The binder covers a largely helical surface, a mix of aromatic, aliphatic and polar side chains, on a helix-turn-helix domain-containing protein from Lachnospiraceae.

Target sequence: MLVYPAEAQEHVLHQSFIQIILARIIPLFQLTEKSNVGSEDLIYQTVSYIAAHYTEELTLPKMAHDLGVSQSTLSRVFSGTFHMNFNRYLNEARLDYACNLLLHSDRTILDICIHAGFESQRTFNRVFQERYHMSPREYRKQVKK

Starting 77-residue minibinder: MSEKEKKDEKFRLLGEAAIKLSSYARAGLIDPEKAEKFQERIKRLASSDEDTREEFRELLKEMKEAFERFRRERAAQ

Predicted starting complex, target first:
Amino acid sequence: MLVYPAEAQEHVLHQSFIQIILARIIPLFQLTEKSNVGSEDLIYQTVSYIAAHYTEELTLPKMAHDLGVSQSTLSRVFSGTFHMNFNRYLNEARLDYACNLLLHSDRTILDICIHAGFESQRTFNRVFQERYHMSPREYRKQVKK
Amino acid sequence: MSEKEKKDEKFRLLGEAAIKLSSYARAGLIDPEKAEKFQERIKRLASSDEDTREEFRELLKEMKEAFERFRRERAAQ
């Protein structure tokens, strides 16, 4: 009888696990209370913040505000350490999640786009093509066989 | 390779590990207890003053293996 709450069980596990991950990541965000934090601490916070928030509506100004730094300081972390701007870094994180959903769920392409945090399917399709040299649909077919 | 270049590479590996762990977790592709242990390991490696790049590469491999094992075990049930 415990037969097929697979979609419901998987949904409950997602919500519970996201809460656990966020609870662990949020304290890292709080570590930057004081001014004499080195640039390496900001780099760590940048990574942690993106990992926790990339599926949400997110902009460089909001992130800079939440981290307590100027936009130019935060932009230099992305260009200096990661060799890409904020939008590209954010899109890479969103694409990684989208690929996992493409391979391991039956969600529609549109649903995946929305859940990964992309504002439009046009942007999703473009950045996906640039990164993987195929469409999301082609990716799902080729890897699932 | 300069010390700065080594640290920058460490932070890029840290970013890859954090994002992949978050991605596996949100997609339900990793056991929650293992994910917590991986996160603690990410935090420990990130805070180390030593050159932990190889440890981050190993962590990335272990996370991928854990994700693949989780998939196989679910498929077998």

All structures and outcomes here are computed, and none is confirmed by experiment. Each binder mutant is built on and compared with the baseline, the best design so far; its mutations are dropped unless it improves on that design.

## Mutant 1

Q: Is Arg26→Thr harmful or helpful?

A: Harmful, the prediction suggests. On helix 1, binder Arg26 hydrogen-bonds to the target's Thr55 and Ala51 and Ala52 backbones, and lies against Ile18, Tyr54 and Tyr97. Threonine retains only Tyr97, probably because it lacks the reach.

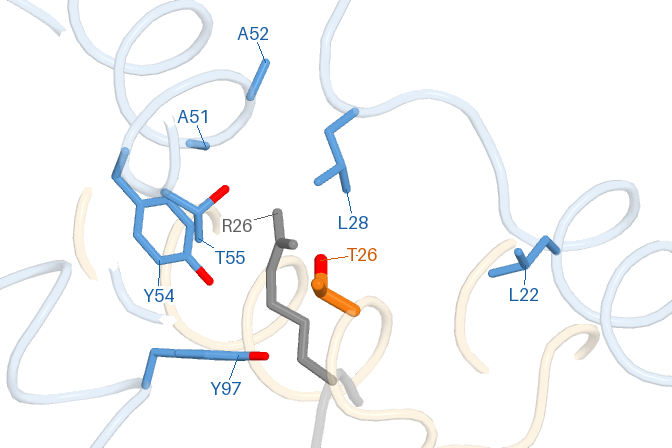
Arg26→Thr, old side chain gray and new orange, with target residues including Ala51, Thr55 and Tyr97 in blue. Here and below, any dashes link polar atoms that lie close in one sampled model; a bond that most other predictions lack is treated as absent in the text.

## Mutant 2

Q: Does the binder bind better with Asp8→Thr, Ala25→Pro, Ala27→Tyr and Pro32→Ile?

A: No, predicted binding is far worse. No reliable placement emerges, so new contacts are unknown. Proline may disrupt helix 1 near where Ala27 meets target His14 and Tyr97, but its effect is not isolated.

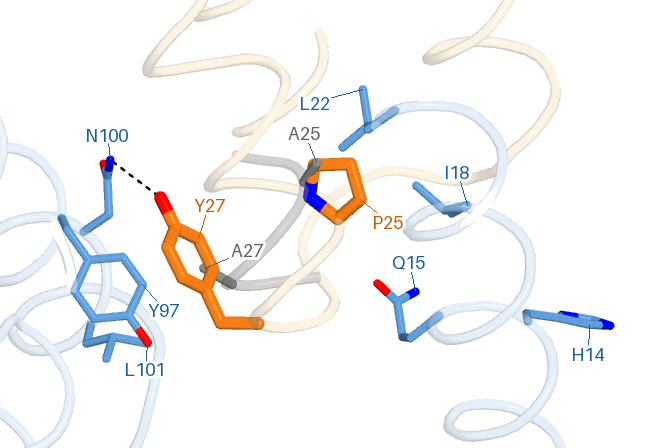
Ala27→Tyr and Ala25→Pro, with target His14 and Tyr97.

## Mutant 3

Q: Is the mutant with Arg26→His and Lys43→Tyr expected to keep, gain or lose binding?

A: Likely to lose a great deal. Histidine touches target Ile18 and Tyr97 but makes none of arginine's hydrogen bonds. On helix 2, tyrosine preserves lysine's contact with target Leu28, making position 26 the likelier cause.

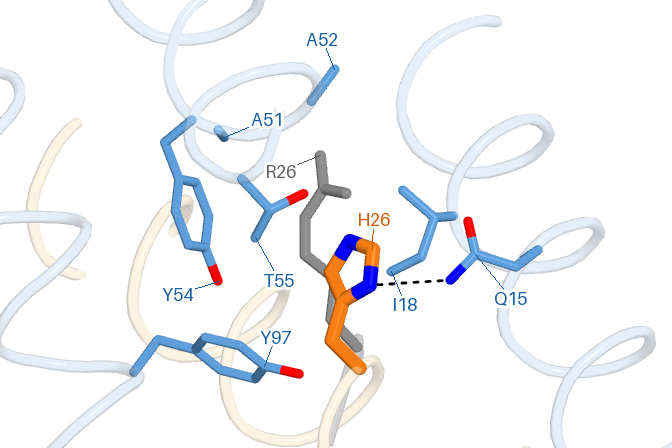
Arg26→His, with target Ile18, Thr55 and Tyr97.

## Mutant 4

Q: Is complex formation favored or disfavored by Phe11→Ile, Tyr24→Ile, Ala27→Ser and Glu36→Met?

A: Strongly disfavored, as modelled. Binder residue 11 keeps target Ile43 but trades Glu40 for Thr81 and Phe82, while residues 24 and 27 now only graze target Asn100 and Tyr97, respectively. Met36 gains target Arg24, seemingly too little to offset a looser helix 1.

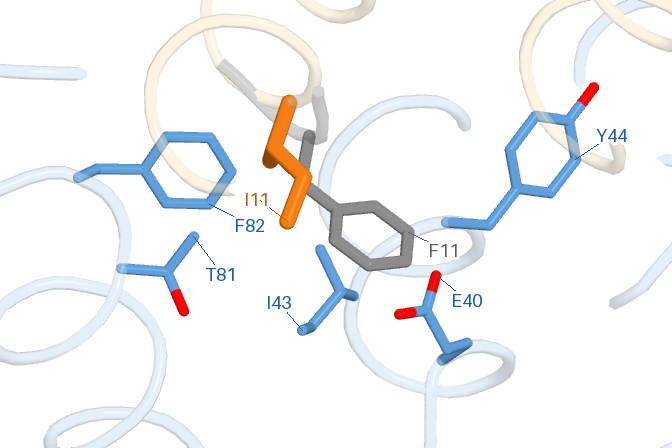
Phe11→Ile, with target Glu40, Ile43 and Phe82.

## Mutant 5

Q: Do Leu14→Pro and Arg26→Glu raise binding?

A: They don't; predicted binding falls sharply, and the binder's position is uncertain. Proline may distort helix 1 where leucine rests on target Tyr44, while glutamate reverses residue 26's charge and cannot donate arginine's side-chain hydrogen bonds.

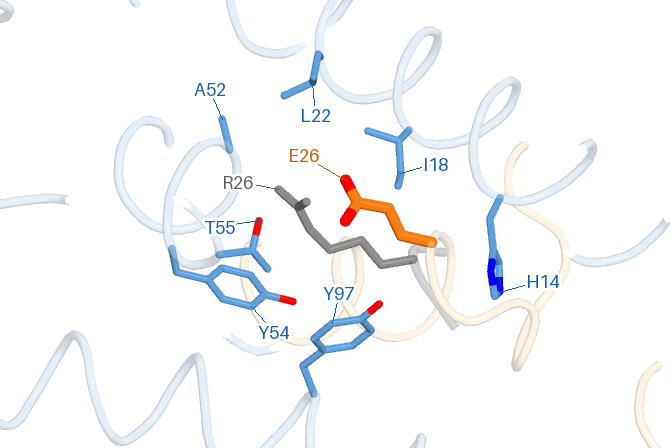
Arg26→Glu in overlay, with target Ala52, Thr55 and Tyr97.

## Mutant 6

Q: Would I regret ordering Asp8→Thr with Arg71→Lys?

A: Probably; computed binding gets worse. Threonine sits more snugly against target Thr81, and lysine keeps helix 3's contact with target His104. However, binder Arg12 loses its hydrogen bonds to the target's His83 and Thr81 backbone, which may explain the decline.

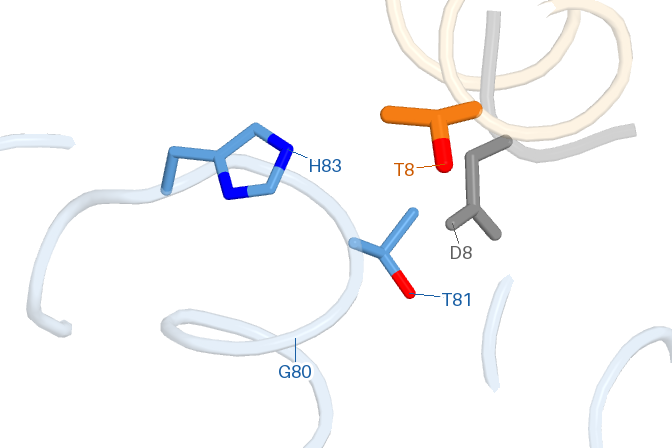
Asp8→Thr, with target Gly80, Thr81 and His83.

## Mutant 7

Q: Is Gly28→Ala harmful or helpful?

A: Very harmful, by prediction. This loop glycine's backbone hydrogen-bonds to target His14; with alanine, the binder docks differently and residue 28 meets target Phe29. The turn after helix 1 may need backbone angles that glycine adopts most easily.

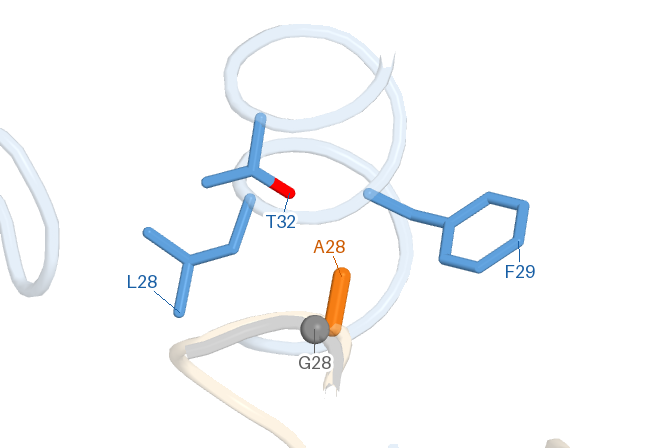
Gly28→Ala in overlay, with target Leu28, Phe29 and Thr32.

## Mutant 8

Q: Does the binder bind better with Ala35→Lys and Glu36→Ala?

A: No, modelled binding is worse. Neither helix 2 position touches the target consistently, before or after. The effect may be indirect: binder Pro32 leaves target Phe17, and binder Glu40 loses its salt bridge to target Arg24.

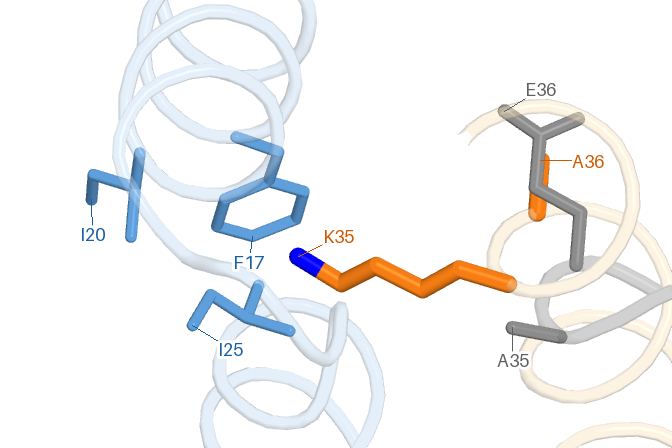
Ala35→Lys and Glu36→Ala, with target Phe17, Ile20 and Ile25.

## Mutant 9

Q: Should I expect Phe11→Asp with Ser22→Glu to keep, gain or lose binding?

A: Expect a large loss. Phenylalanine lies against target Glu40 and Ile43, and serine hydrogen-bonds to the target's Ala51 backbone; negative charges plausibly suit neither site. The binder relocates, pairing Asp11 with target Arg107 and leaving Glu22 near the like-charged target Asp96.

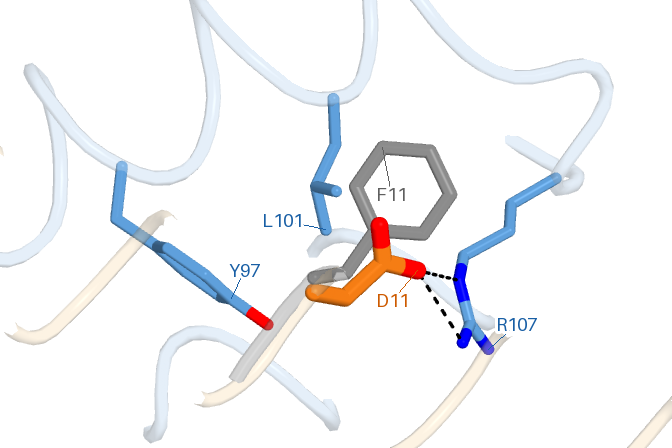
Phe11→Asp in overlay, with target Leu101 and Arg107.

## Mutant 10

Q: Is complex formation favored or disfavored by Lys7→Ser?

A: Disfavored, in the prediction. Early in helix 1, lysine leans on target Glu40 and forms a salt bridge with it. Short, neutral serine offers only a hydrogen bond, suggesting that charge and reach matter here.

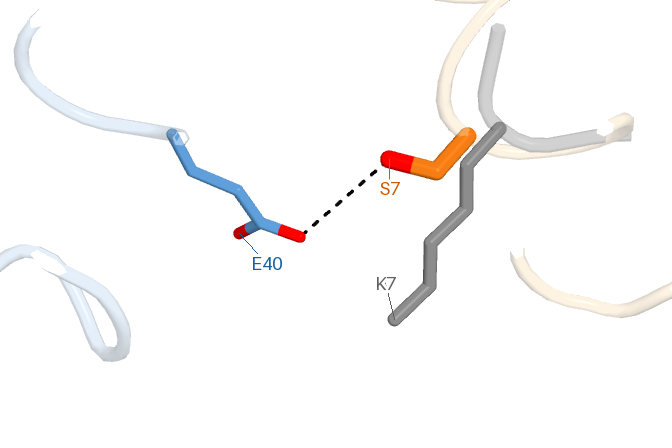
Lys7→Ser, with target Glu40.

## Mutant 11

Q: Do Lys7→Glu, Ala25→Phe, Arg26→His and Ile30→Val raise binding?

A: They don't; computed binding drops steeply. The complex rearranges: residue 7 leaves target Glu40, and residue 26 exchanges its hydrogen bonds for contact with target Phe82. Repulsion between the two glutamates could contribute, though no mutation can be singled out.

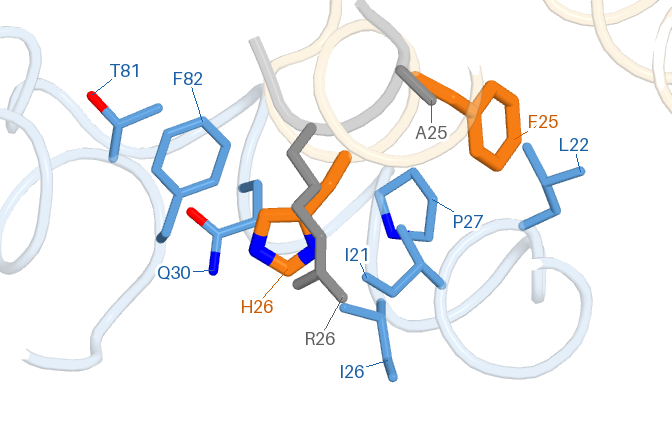
Arg26→His and Ala25→Phe in overlay, with target Leu22 and Phe82.

## Mutant 12

Q: Would I regret ordering Ile19→Glu with Glu36→Phe?

A: Probably; predicted binding is much worse, with no dependable docking. Baseline Ile19 nestles against target Tyr89 and Ala93, where burying a charge is likely costly. Binder Glu36 has no stable contact to lose, and phenylalanine's role is unclear.

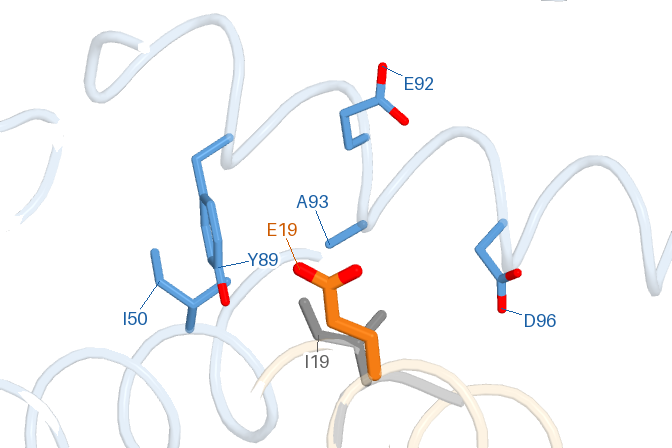
Ile19→Glu in overlay, with target Tyr89, Ala93 and Asp96.

## Mutant 13

Q: Are Lys7→Phe, Asp8→Asn, Lys20→Trp and Arg71→Tyr together harmful or helpful?

A: Severely harmful, as computed. The lysines' salt bridges to target Glu40 and Asp96 vanish, and the binder shifts, bringing Trp20 onto target Tyr44, Val47, Ser48 and Ala51. Those charge pairs may help align helix 1.

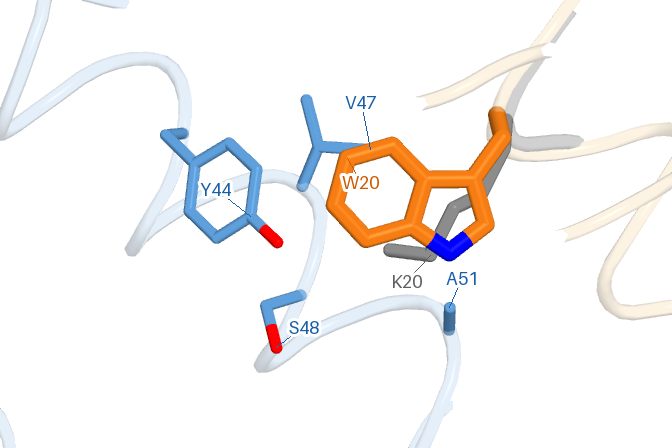
Lys20→Trp in overlay, with target Tyr44, Val47 and Ala51.

## Mutant 14

Q: Does the binder bind better with Lys7→Arg and Phe67→Met?

A: Yes, predicted binding is better, and both mutations enter the baseline. Arginine preserves the salt bridge to target Glu40, and methionine replaces phenylalanine against target His104. Binder Ile19 gains target Ala51, while binder Glu40 loses target Arg24. These contacts do not clearly explain the improvement.

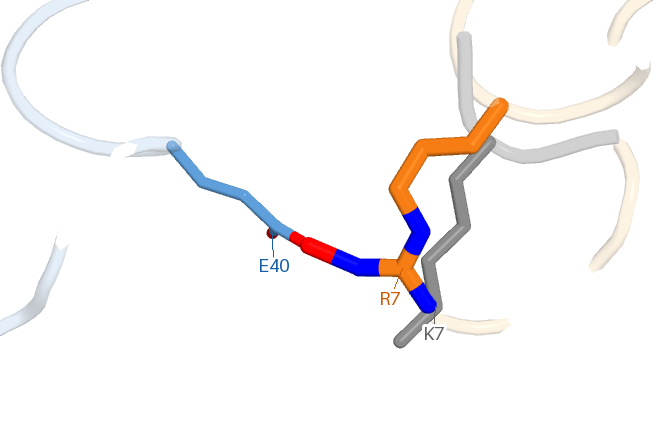
Lys7→Arg, with target Glu40.

## Mutant 15

Q: Is the Arg71→Val mutant expected to keep, gain or lose binding?

A: Likely to gain, so it becomes the baseline. Valine gives up a hydrogen bond to target His104 but still touches it. Binder Asp8 and Arg12 settle against target Thr81, and binder Arg26 against target Leu22. A compact side chain may let the whole binder seat better.

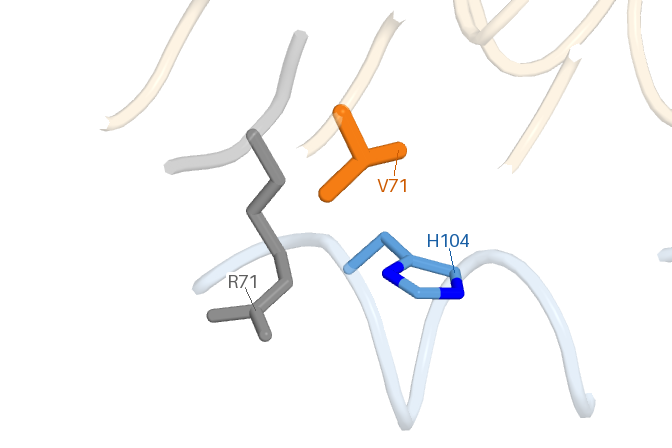
Arg71→Val, with target His104.

## Mutant 16

Q: Is complex formation favored or disfavored by Lys20→Gln and Gln39→Thr?

A: Disfavored, as modelled. Neutral Gln20 cannot keep the salt bridge to target Asp96. On helix 2, the shorter Thr39 leaves target Leu28 and Phe29 and only brushes Arg24 and Ile25. Either loss could be responsible.

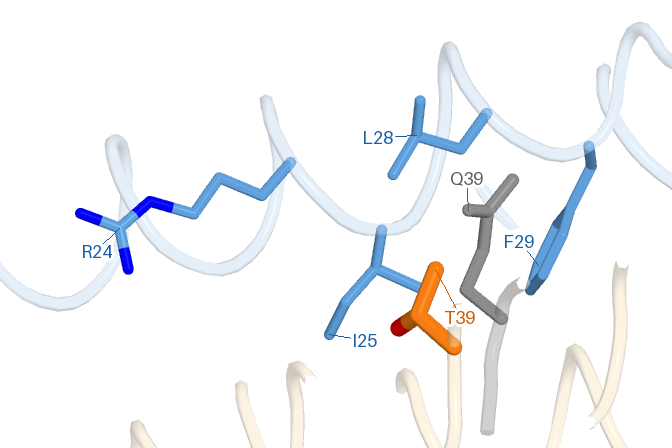
Gln39→Thr, with target Arg24, Ile25, Leu28 and Phe29.

## Mutant 17

Q: Do Gln39→Arg and Val71→Lys raise binding?

A: They don't; they lower predicted binding. Where glutamine rests on target Leu28 and Phe29, arginine hardly reaches Leu28. Lysine still touches target His104, but restoring a long, charged side chain may undo valine's benefit.

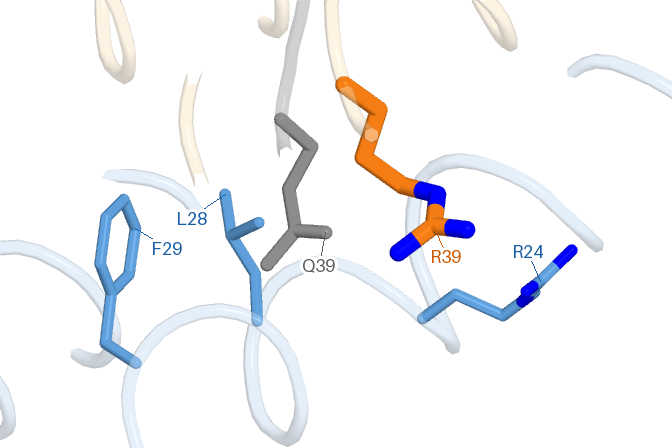
Gln39→Arg, with target Arg24, Leu28 and Phe29.

## Mutant 18

Q: Would I regret ordering Leu14→Phe, Arg26→Lys, Ser47→Leu and Asp49→Gly together?

A: No, computed binding improves, and all four join the baseline. Phe14 keeps target Tyr44 and adds Val47, while binder Leu47 brings a new contact with that tyrosine. Lys26 loses arginine's hydrogen bonds but lies along target Tyr54, Thr55 and Tyr97. Loop residue 49 still makes no lasting contact. Fuller hydrophobic cover of target Tyr44 may drive the gain, though no mutation is tested alone.

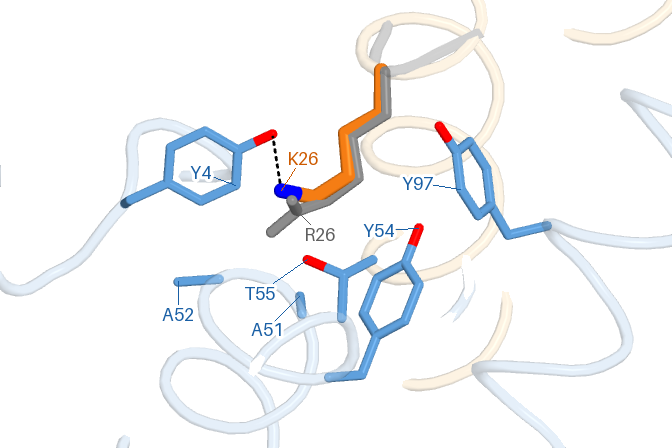
Arg26→Lys in overlay, with target Tyr54, Thr55 and Tyr97.

## What the target wants

Mutant 18 is the best design overall, predicted to bind far better than the start. It carries Lys7→Arg, Leu14→Phe, Arg26→Lys, Ser47→Leu, Asp49→Gly, Phe67→Met and Arg71→Val.

Final sequence: MSEKEKRDEKFRLFGEAAIKLSSYAKAGLIDPEKAEKFQERIKRLALSGEDTREEFRELLKEMKEAMERFVRERAAQ

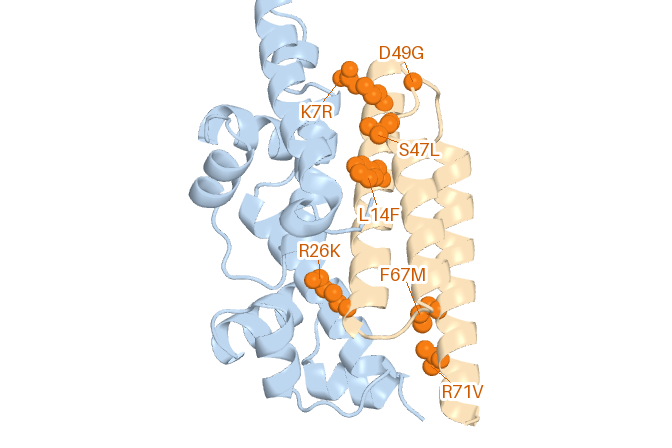
The final complex, target pale blue and binder pale orange, with side chains that differ from the start as orange spheres.

Helix 1 carries most of the modelled interface. The predictions favor positive charges at binder positions 7 and 20, facing target Glu40 and Asp96, and a long, basic side chain at 26, beside target Thr55 and Tyr97. Binder Arg12, Ser22 and Ser23 supply hydrogen bonds, although none is mutated in isolation.

They also favor hydrophobic side chains at 11 for target Ile43, at 19 for target Tyr89 and Ala93, and at 14 and 47 around target Tyr44. Binder Met67 and compact Val71 appear to suit target His104, and glycine suits the loop at 28.

The predictions argue against short side chains at 7 or 26 and alanine at 28. Less certainly, because the mutations come in groups, they discourage prolines in helix 1, acidic residues at 7, 11, 19, 22 or 26, and removing the positive charge at 20.